A phenylalanine on one helix of a bacterial multidrug transporter sat in the middle of this binding site, its ring touched by two helices of a 75-residue minibinder. Two more phenylalanines lay on a second target helix, with polar and charged side chains around them.

Target sequence: MYKPLESDWRLFKKKIIGWQERYMERLLDEYANCLDRDLPVSTKFWALEKRINSDKKKPGVRLMLSRSNMVFDIARLINDGAISIEEISDFSEELKETINFFHEIE

Starting binder: SEEEEEEEELKKKIIEIVLRAIKIGASPELKKLLKEAFRIMINNGSLDEEQLATVKKLLEAAQAQLEEEEEEAAQ

Predicted complex (target, then binder):
Amino acid sequence: MYKPLESDWRLFKKKIIGWQERYMERLLDEYANCLDRDLPVSTKFWALEKRINSDKKKPGVRLMLSRSNMVFDIARLINDGAISIEEISDFSEELKETINFFHEIE
Amino acid sequence: SEEEEEEEELKKKIIEIVLRAIKIGASPELKKLLKEAFRIMINNGSLDEEQLATVKKLLEAAQAQLEEEEEEAAQ
């Protein structure tokens, strides 16, 4: 049965905090930009509420850390644009190959 | 819960099959099955019964296809 490398797990725990802070900074910038649009105030208010409710469930905002989820969490972070594939360069070759397998979805 | 344990086992299984598929140079058919199973797993916070059953079917098919391809690679 698959068991992630302990070195990858330690690295993930170290990096996830900074990745989340950066992603949430980007989200706050996007929210500010949405509010600057030339739209009715009520439209922007409800759009923002809906956007925050969606974003708060994303791994870049909220994540329960577990070893078995690490590969899936990294894949979600890449899919959401919270990190790029280059930001996992220090992880094991095994993990990088696994992520690349799924990231090249046609 | 039992559903959470089953989901955890499926996550471990998909990665195990993927690593074996990488070693043999998986066919497009095998890749498609694994990518669809993975897509279902990552696009949902937790899986309902229908999604879980779909992933199980995909992984059963992927396991069978992998074994066939591994046998051919060994020849």

The central ring was the target's F72, and the other two were F101 and F102. Below, M1, Y2 and residues numbered 68 or higher belong to the target, while positions 8 to 43 belong to the binder. Each step made several swaps in the best design so far, the incumbent. All structures and binding outcomes were computational estimates, and none was measured.

## Step 1: K12E + I15V + I22R

On the binder's first helix, K12 lay against target M1, I15 against Y2, V71 and F72, and I22 against E97 and F101. Together, the swaps were predicted to impair binding severely.

R22 formed a salt bridge with E97 but left F101, while the shorter V15 no longer reached V71. The new charge pair may not have repaid the lost hydrophobic packing.

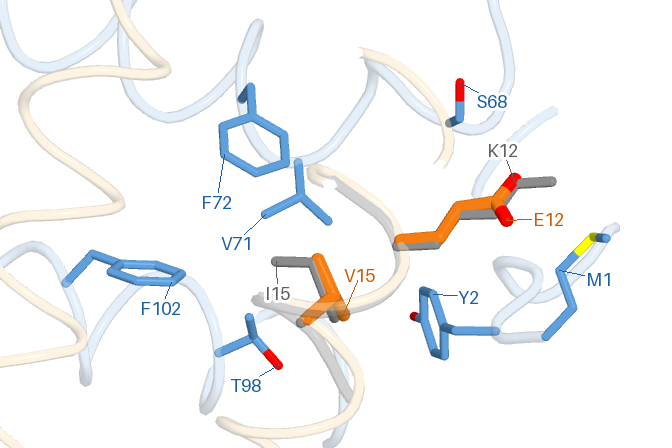
I15V and K12E near target M1, Y2, V71 and F72, with old side chains gray, new ones orange and target residues blue. Each close-up shows one of several predicted models, with close polar atoms joined by dashes; some don't hold up in repeat predictions, and the text doesn't count them.

## Step 2: E16D + V18M + M41K

Binder E16 only grazed target M1 and Y2, V18 rested on F101 and F102, and M41, on the second helix, met F72. The modelled interaction got stronger, and this design became the incumbent.

D16 settled against M1 and Y2 and hydrogen-bonded to the Y2 backbone. M18 lay across T98 and F101, and K41 kept the F72 contact, probably through its hydrocarbon stem. A closer fit along the first helix could explain the gain, though no swap was tested alone.

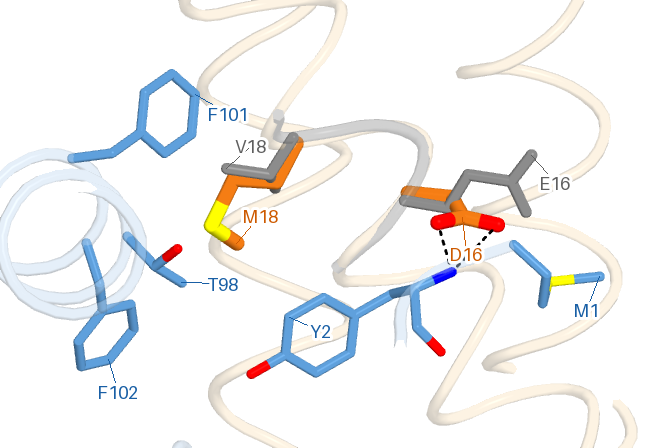
V18M and E16D with target M1, Y2, T98, F101 and F102.

## Step 3: E8G + I14F + I15V

Binder E8 hydrogen-bonded to target S68, while I14 and I15 both leaned on F72 and I15 also met Y2. Predicted binding was far weaker.

The variant could not be placed reliably on the target. Glycine may have loosened the helix, or the new ring at 14 may have crowded F72.

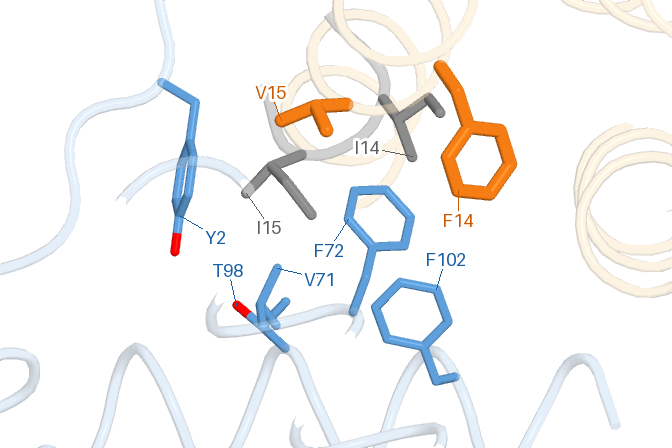
I15V and I14F beside target Y2, V71, F72 and F102.

## Step 4: E8V + I15V + K35R

Alongside E8, bonded to target S68, and I15, on Y2 and F72, this step changed K35, which touched F102 and hydrogen-bonded to the E104 backbone. The modelled interaction weakened sharply.

R35 gained a salt bridge with E104 and a bond to the F101 backbone, and V15 kept the same partners. However, V8 made no lasting contact, and binder K11 and D16 lost their bonds to S68 and Y2. Those polar losses plausibly outweighed the gains.

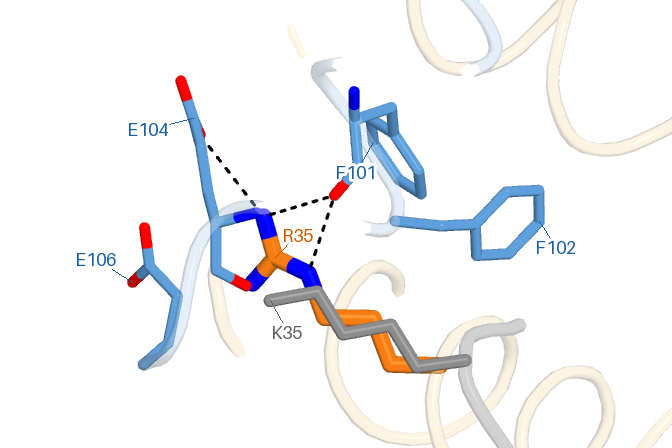
K35R among target F101, F102, E104 and E106.

## Step 5: K31G + L34F + F38R

On the second helix, K31 and L34 both touched target F101, with K31 also pairing with E104 and E106. F38 nestled among V71, F72, A75 and F102. These swaps were predicted to impair binding greatly.

No dependable bound arrangement emerged. Burying arginine in a hydrophobic hollow was probably costly, as was removing the lysine's salt bridges.

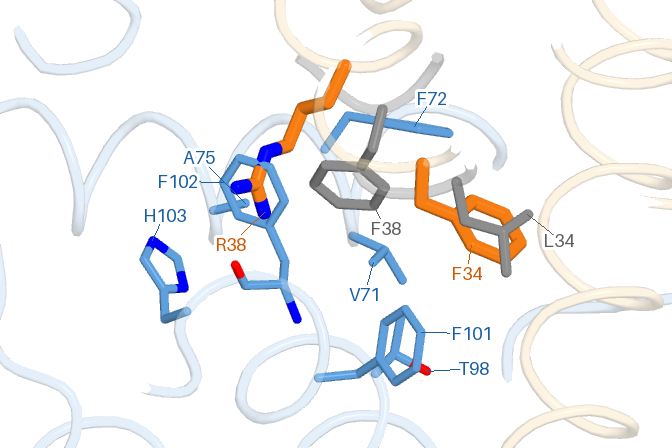
F38R and L34F, with the variant laid onto the earlier design's pose, near target F72, A75, F101 and F102.

## Step 6: F38Y + R39S + K41R

Binder F38 occupied that hollow, with R39 nearby on target F102 and K41 on F72. Predicted binding fell steeply.

Y38 held F72 and F102 but lost V71 and A75. S39 had no stable partner, while R41 stayed on F72. Tyrosine's hydroxyl may suit the nonpolar hollow poorly, although losing R39 could also have mattered.

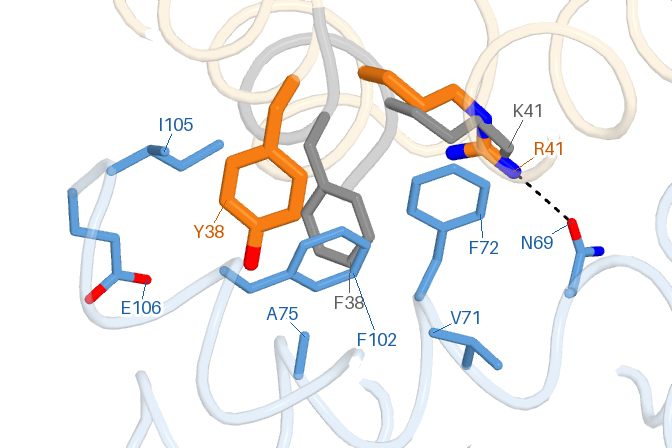
F38Y and K41R with target N69, V71, F72, A75 and F102.

## Step 7: K12E + I15V + I17Y

Binder K12 touched target M1, I15 lay on Y2 and F72, and I17 had no regular contact. The combination was predicted to improve binding, and it was carried forward as the incumbent.

E12 and V15 kept the same partners, Y17 stayed off the target, and binder D16 let go of Y2. These contacts do not explain the gain. Since K12E and I15V also appeared in step 1, I22R looks the likelier cause of that loss, though the backgrounds differed.

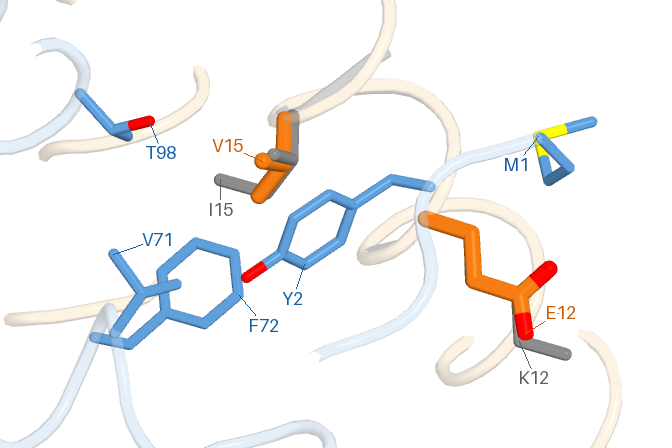
I15V and K12E alongside target M1, Y2, V71 and F72.

## Step 8: E12K + I22S + F38V

In the new incumbent, E12 met target M1, I22 met E97 and F101, and F38 still filled its hollow. The modelled interaction became much weaker.

K12 stayed on M1, and S22 added a hydrogen bond to E97. V38 reached only F102, and binder K35 lost its hold on F101, F102 and E104. Valine was probably too small to span the gap between the target helices.

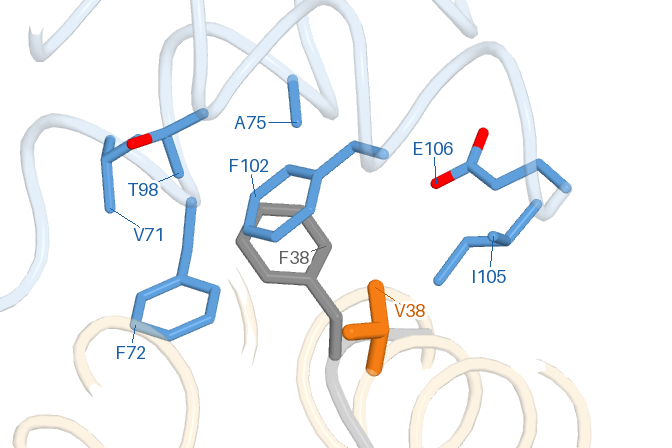
F38V amid target V71, F72, A75 and F102.

## Step 9: E12I + M18W + K35Y

Binder E12 lay on target M1, and M18 on T98 and F101. K35 crossed F101 and F102 to bond with the E104 backbone. A large drop in predicted binding followed.

I12 merely brushed M1 and Y2, W18 traded T98 for F102, and Y35 shifted toward I105 and E106 without the backbone bond. The bulky rings may have disturbed the fit around F101, which binder A21 also stopped touching.

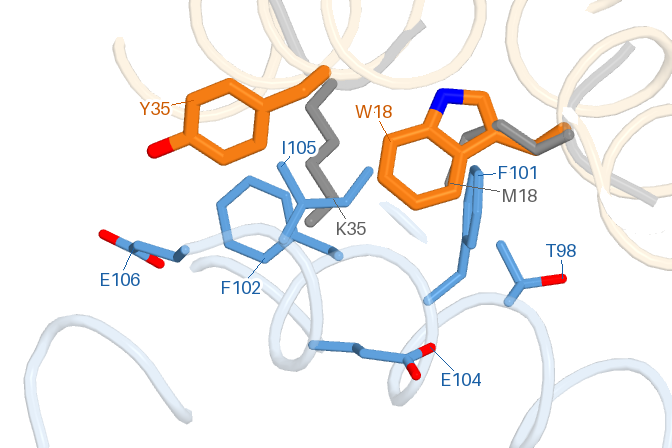
K35Y and M18W near target T98, F101, F102 and I105.

## Step 10: E8K + K13H + F38V

Binder E8 bonded to target S68, K13 skimmed M1, and F38 bridged F72 and F102. Predicted binding was much weaker than the incumbent's.

H13 gained contact with M1, but K8 lost the hydrogen bond and V38 again touched only F102. As in step 8, binder K35 lost its E104 bond, suggesting that the ring at 38 helped position its neighbours.

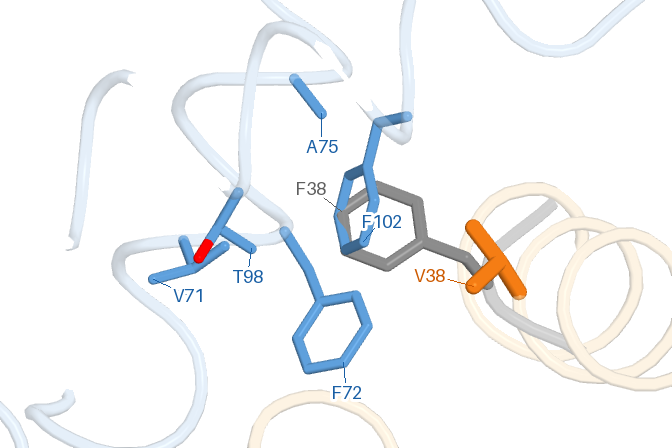
F38V with target V71, F72, A75, T98 and F102.

## Step 11: I14T + D16N + F38L

Binder I14 rested on target F72, D16 on M1, and F38 in the hollow. The swaps were predicted to impair binding heavily.

T14 still met F72, and N16 only grazed Y2. L38 touched F102 and I105 but left V71, F72 and A75. Hydrophobicity alone seemed insufficient to replace the ring's reach, although the other swaps may share the blame.

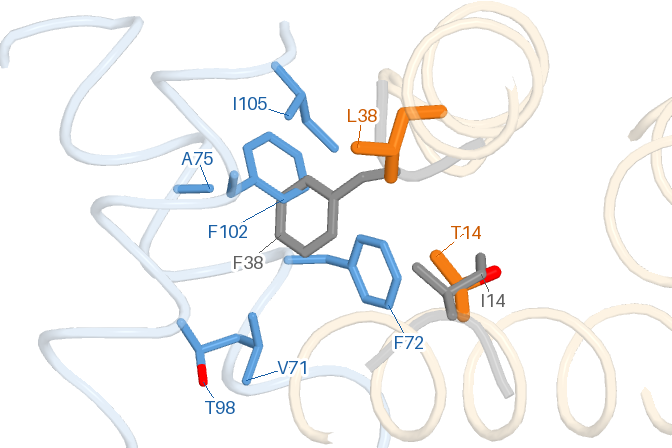
F38L and I14T beside target V71, F72, F102 and I105.

## Step 12: M18F + K31Y + N43Q

Binder M18 covered target T98 and F101, K31 touched F101 and paired with E104, and N43 hardly reached R76. The modelled interaction got far weaker.

F18 kept only F101, Y31 exchanged the salt bridge for contact with I105, and Q43 remained marginal. Binder A21 and L34 both came off F101, so the added rings may have displaced existing packing.

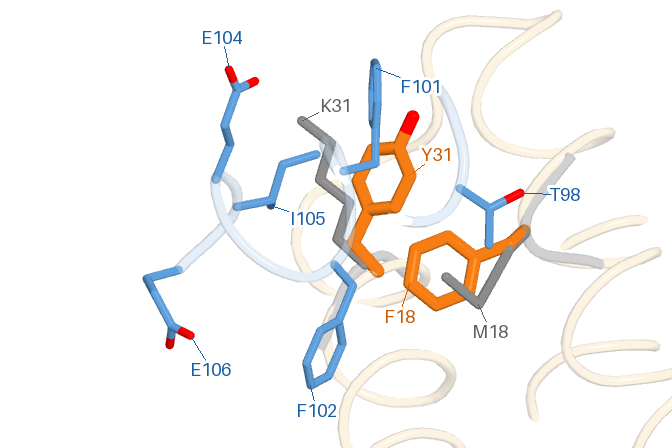
M18F and K31Y around target T98, F101, E104 and I105.

## Step 13: E8M + I14P + K35Y

Binder E8 and K35 hydrogen-bonded to target S68 and the E104 backbone, respectively, while I14 sat against F72. Predicted binding weakened drastically.

The binder's position became uncertain. Proline lacks the backbone hydrogen that a helix relies on, so it probably distorted the stretch facing F72, in a variant that also replaced both hydrogen-bonding residues.

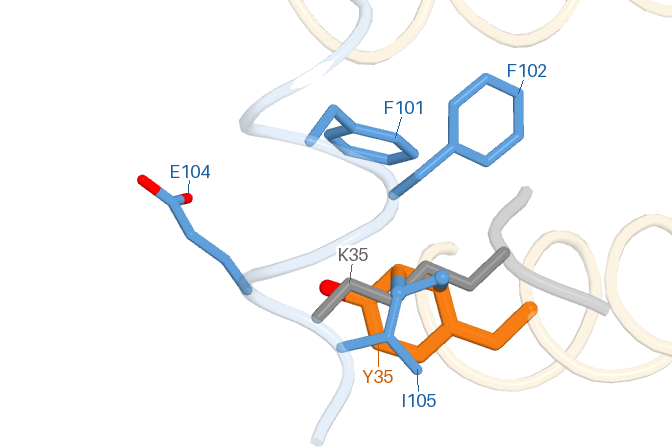
K35Y next to target F101, F102, E104 and I105.

## Step 14: K11Q + V15F + K41L

All three binder residues bordered target F72. K11 also hydrogen-bonded to S68 and N69, and V15 touched Y2. The result was a much weaker modelled interaction.

There was no trustworthy pose to inspect. Phenylalanine may have been too large for a space that accepted valine and isoleucine, and glutamine may not have reproduced the longer lysine's bonds.

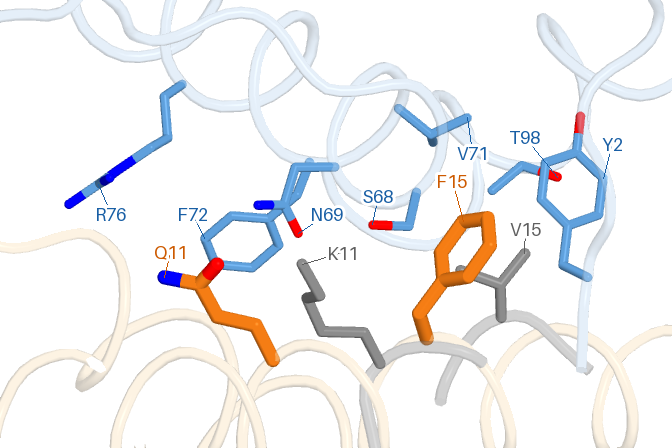
V15F and K11Q with target Y2, S68, N69 and F72.

## Step 15: L19V + L34F + K41R

Binder L19 lay against target Y2 and E94, L34 against F101, and K41 against F72. This set was predicted to impair binding substantially.

V19 retained only Y2, and F34 found no consistent contact despite its size. R41 stayed on F72, but binder K11 lost its S68 bond, as in step 6. Thinner packing along the target helix bearing E94 and F101 is one likely cause.

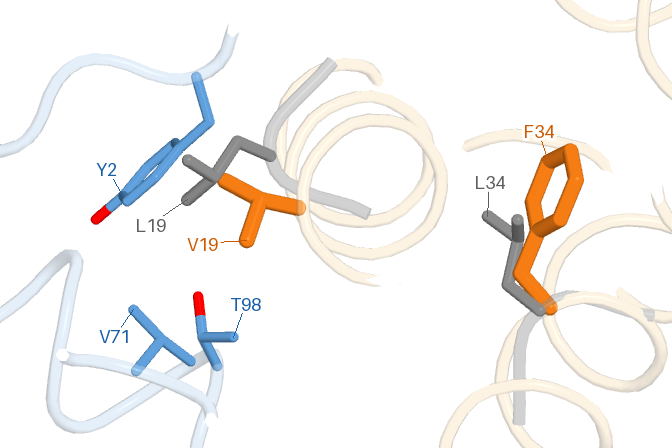
L19V and L34F, with the old binder laid onto the new pose, near target Y2, V71 and T98.

## Step 16: E12I + M18Y + F38L

Binder E12 touched target M1, M18 touched T98 and F101, and F38 sat between the target helices. Predicted binding came out far weaker.

No clear binding mode was found. The swaps echoed earlier losses, with a rigid ring replacing flexible methionine and a smaller residue in the hollow, and either could have spoiled the fit.

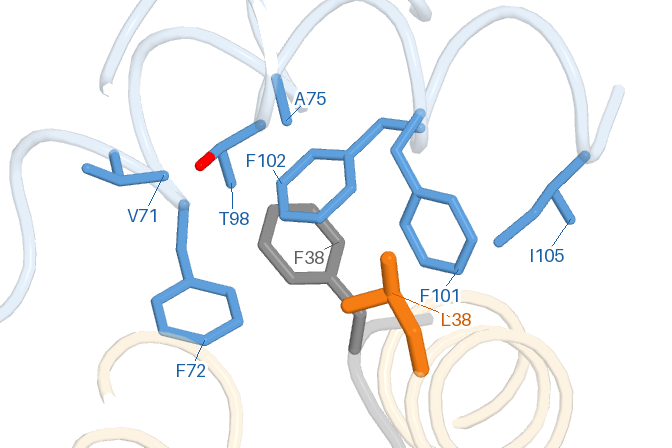
F38L among target V71, F72, A75, F101 and F102.

## Step 17: E8V + M18A + K35R

Binder E8 bonded to target S68, M18 lay on T98 and F101, and K35 stretched over F101 and F102 to the E104 backbone. The modelled interaction got weaker.

V8 scarcely reached S68, A18 met F101 and F102, and R35 bonded to the F101 backbone and paired with E106. The loss was milder than in step 4, which also included E8V and K35R. Alanine perhaps let the helices approach more closely, since binder I14 gained F102 and V15 gained V71.

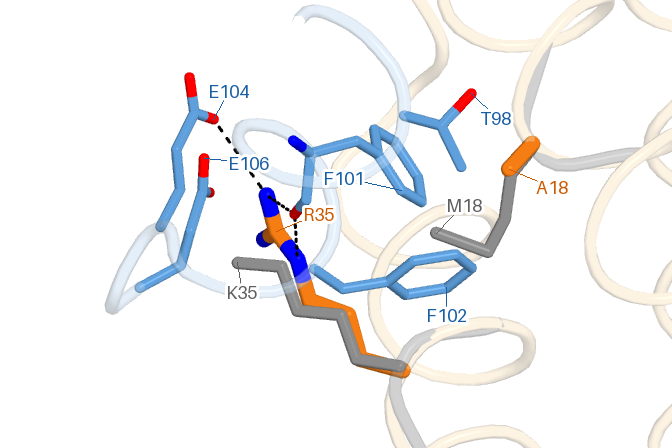
K35R and M18A beside target T98, F101, F102 and E106.

## Step 18: R39E + K41E + N43H

Binder R39 leaned on target F102 and K41 on F72, while N43 brushed R76. Predicted binding dropped markedly.

E41 kept F72, but E39 nearly left F102, H43 made no stable contact, and binder K31 lost its salt bridge to E104. Replacing positive charges with negative ones may have repelled the target's acidic tail, which carries E104 and E106.

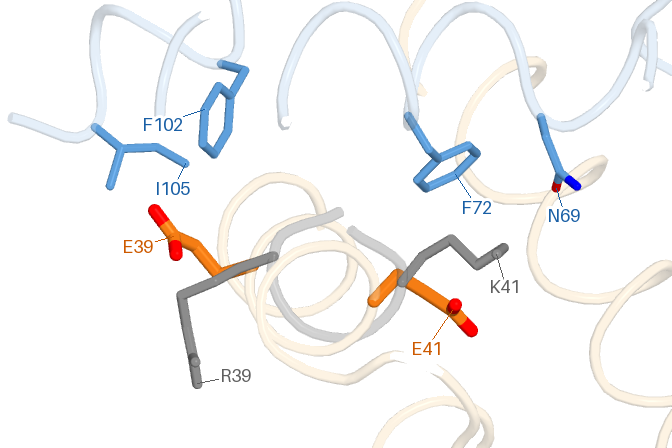
K41E and R39E near target N69, F72, F102 and I105.

## What this target wants

The best design was the one from step 7, carrying E16D + V18M + M41K together with K12E + I15V + I17Y. Its predicted binding was far stronger than the starting binder's, and its interface was modelled with confidence.

Final binder: SEEEEEEEELKEKIVDYMLRAIKIGASPELKKLLKEAFRIKINNGSLDEEQLATVKKLLEAAQAQLEEEEEEAAQ

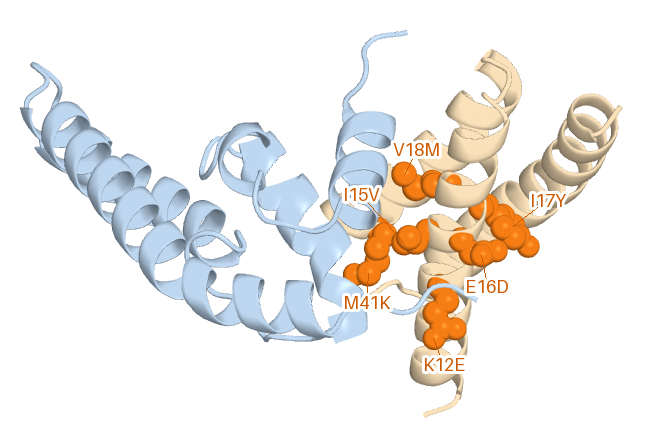
The final complex, with the target pale blue, the binder pale orange and side chains that differ from the start as orange spheres.

The predictions favored a closely fitted hydrophobic face over target F72, F101 and F102. Phenylalanine at binder position 38 bridged the two target helices, and every variant with valine, leucine, tyrosine or arginine there fared much worse. Around it, the preferred side chains were nonpolar and non-aromatic: I14 and valine or isoleucine at 15 against F72, L19 against Y2, and M18, A21, I22 and L34 around F101.

At the rim, the predictions favored binder E8 and K11 hydrogen-bonding around target S68 and N69, with E12 and D16 beside M1. On the second helix, they favored long, positive side chains. K31 and K35 lay across the target's rings and reached E104, while R39 and K41 covered F102 and F72.

Because swaps always came in groups, each warning about a single position is an inference. The pattern argued against new aromatic rings at binder positions 14, 15, 18, 31, 34 and 35, against glycine or proline in the contact helices, and against acidic residues at 39 and 41. It also argued against giving up established packing or hydrogen bonds in exchange for a new salt bridge.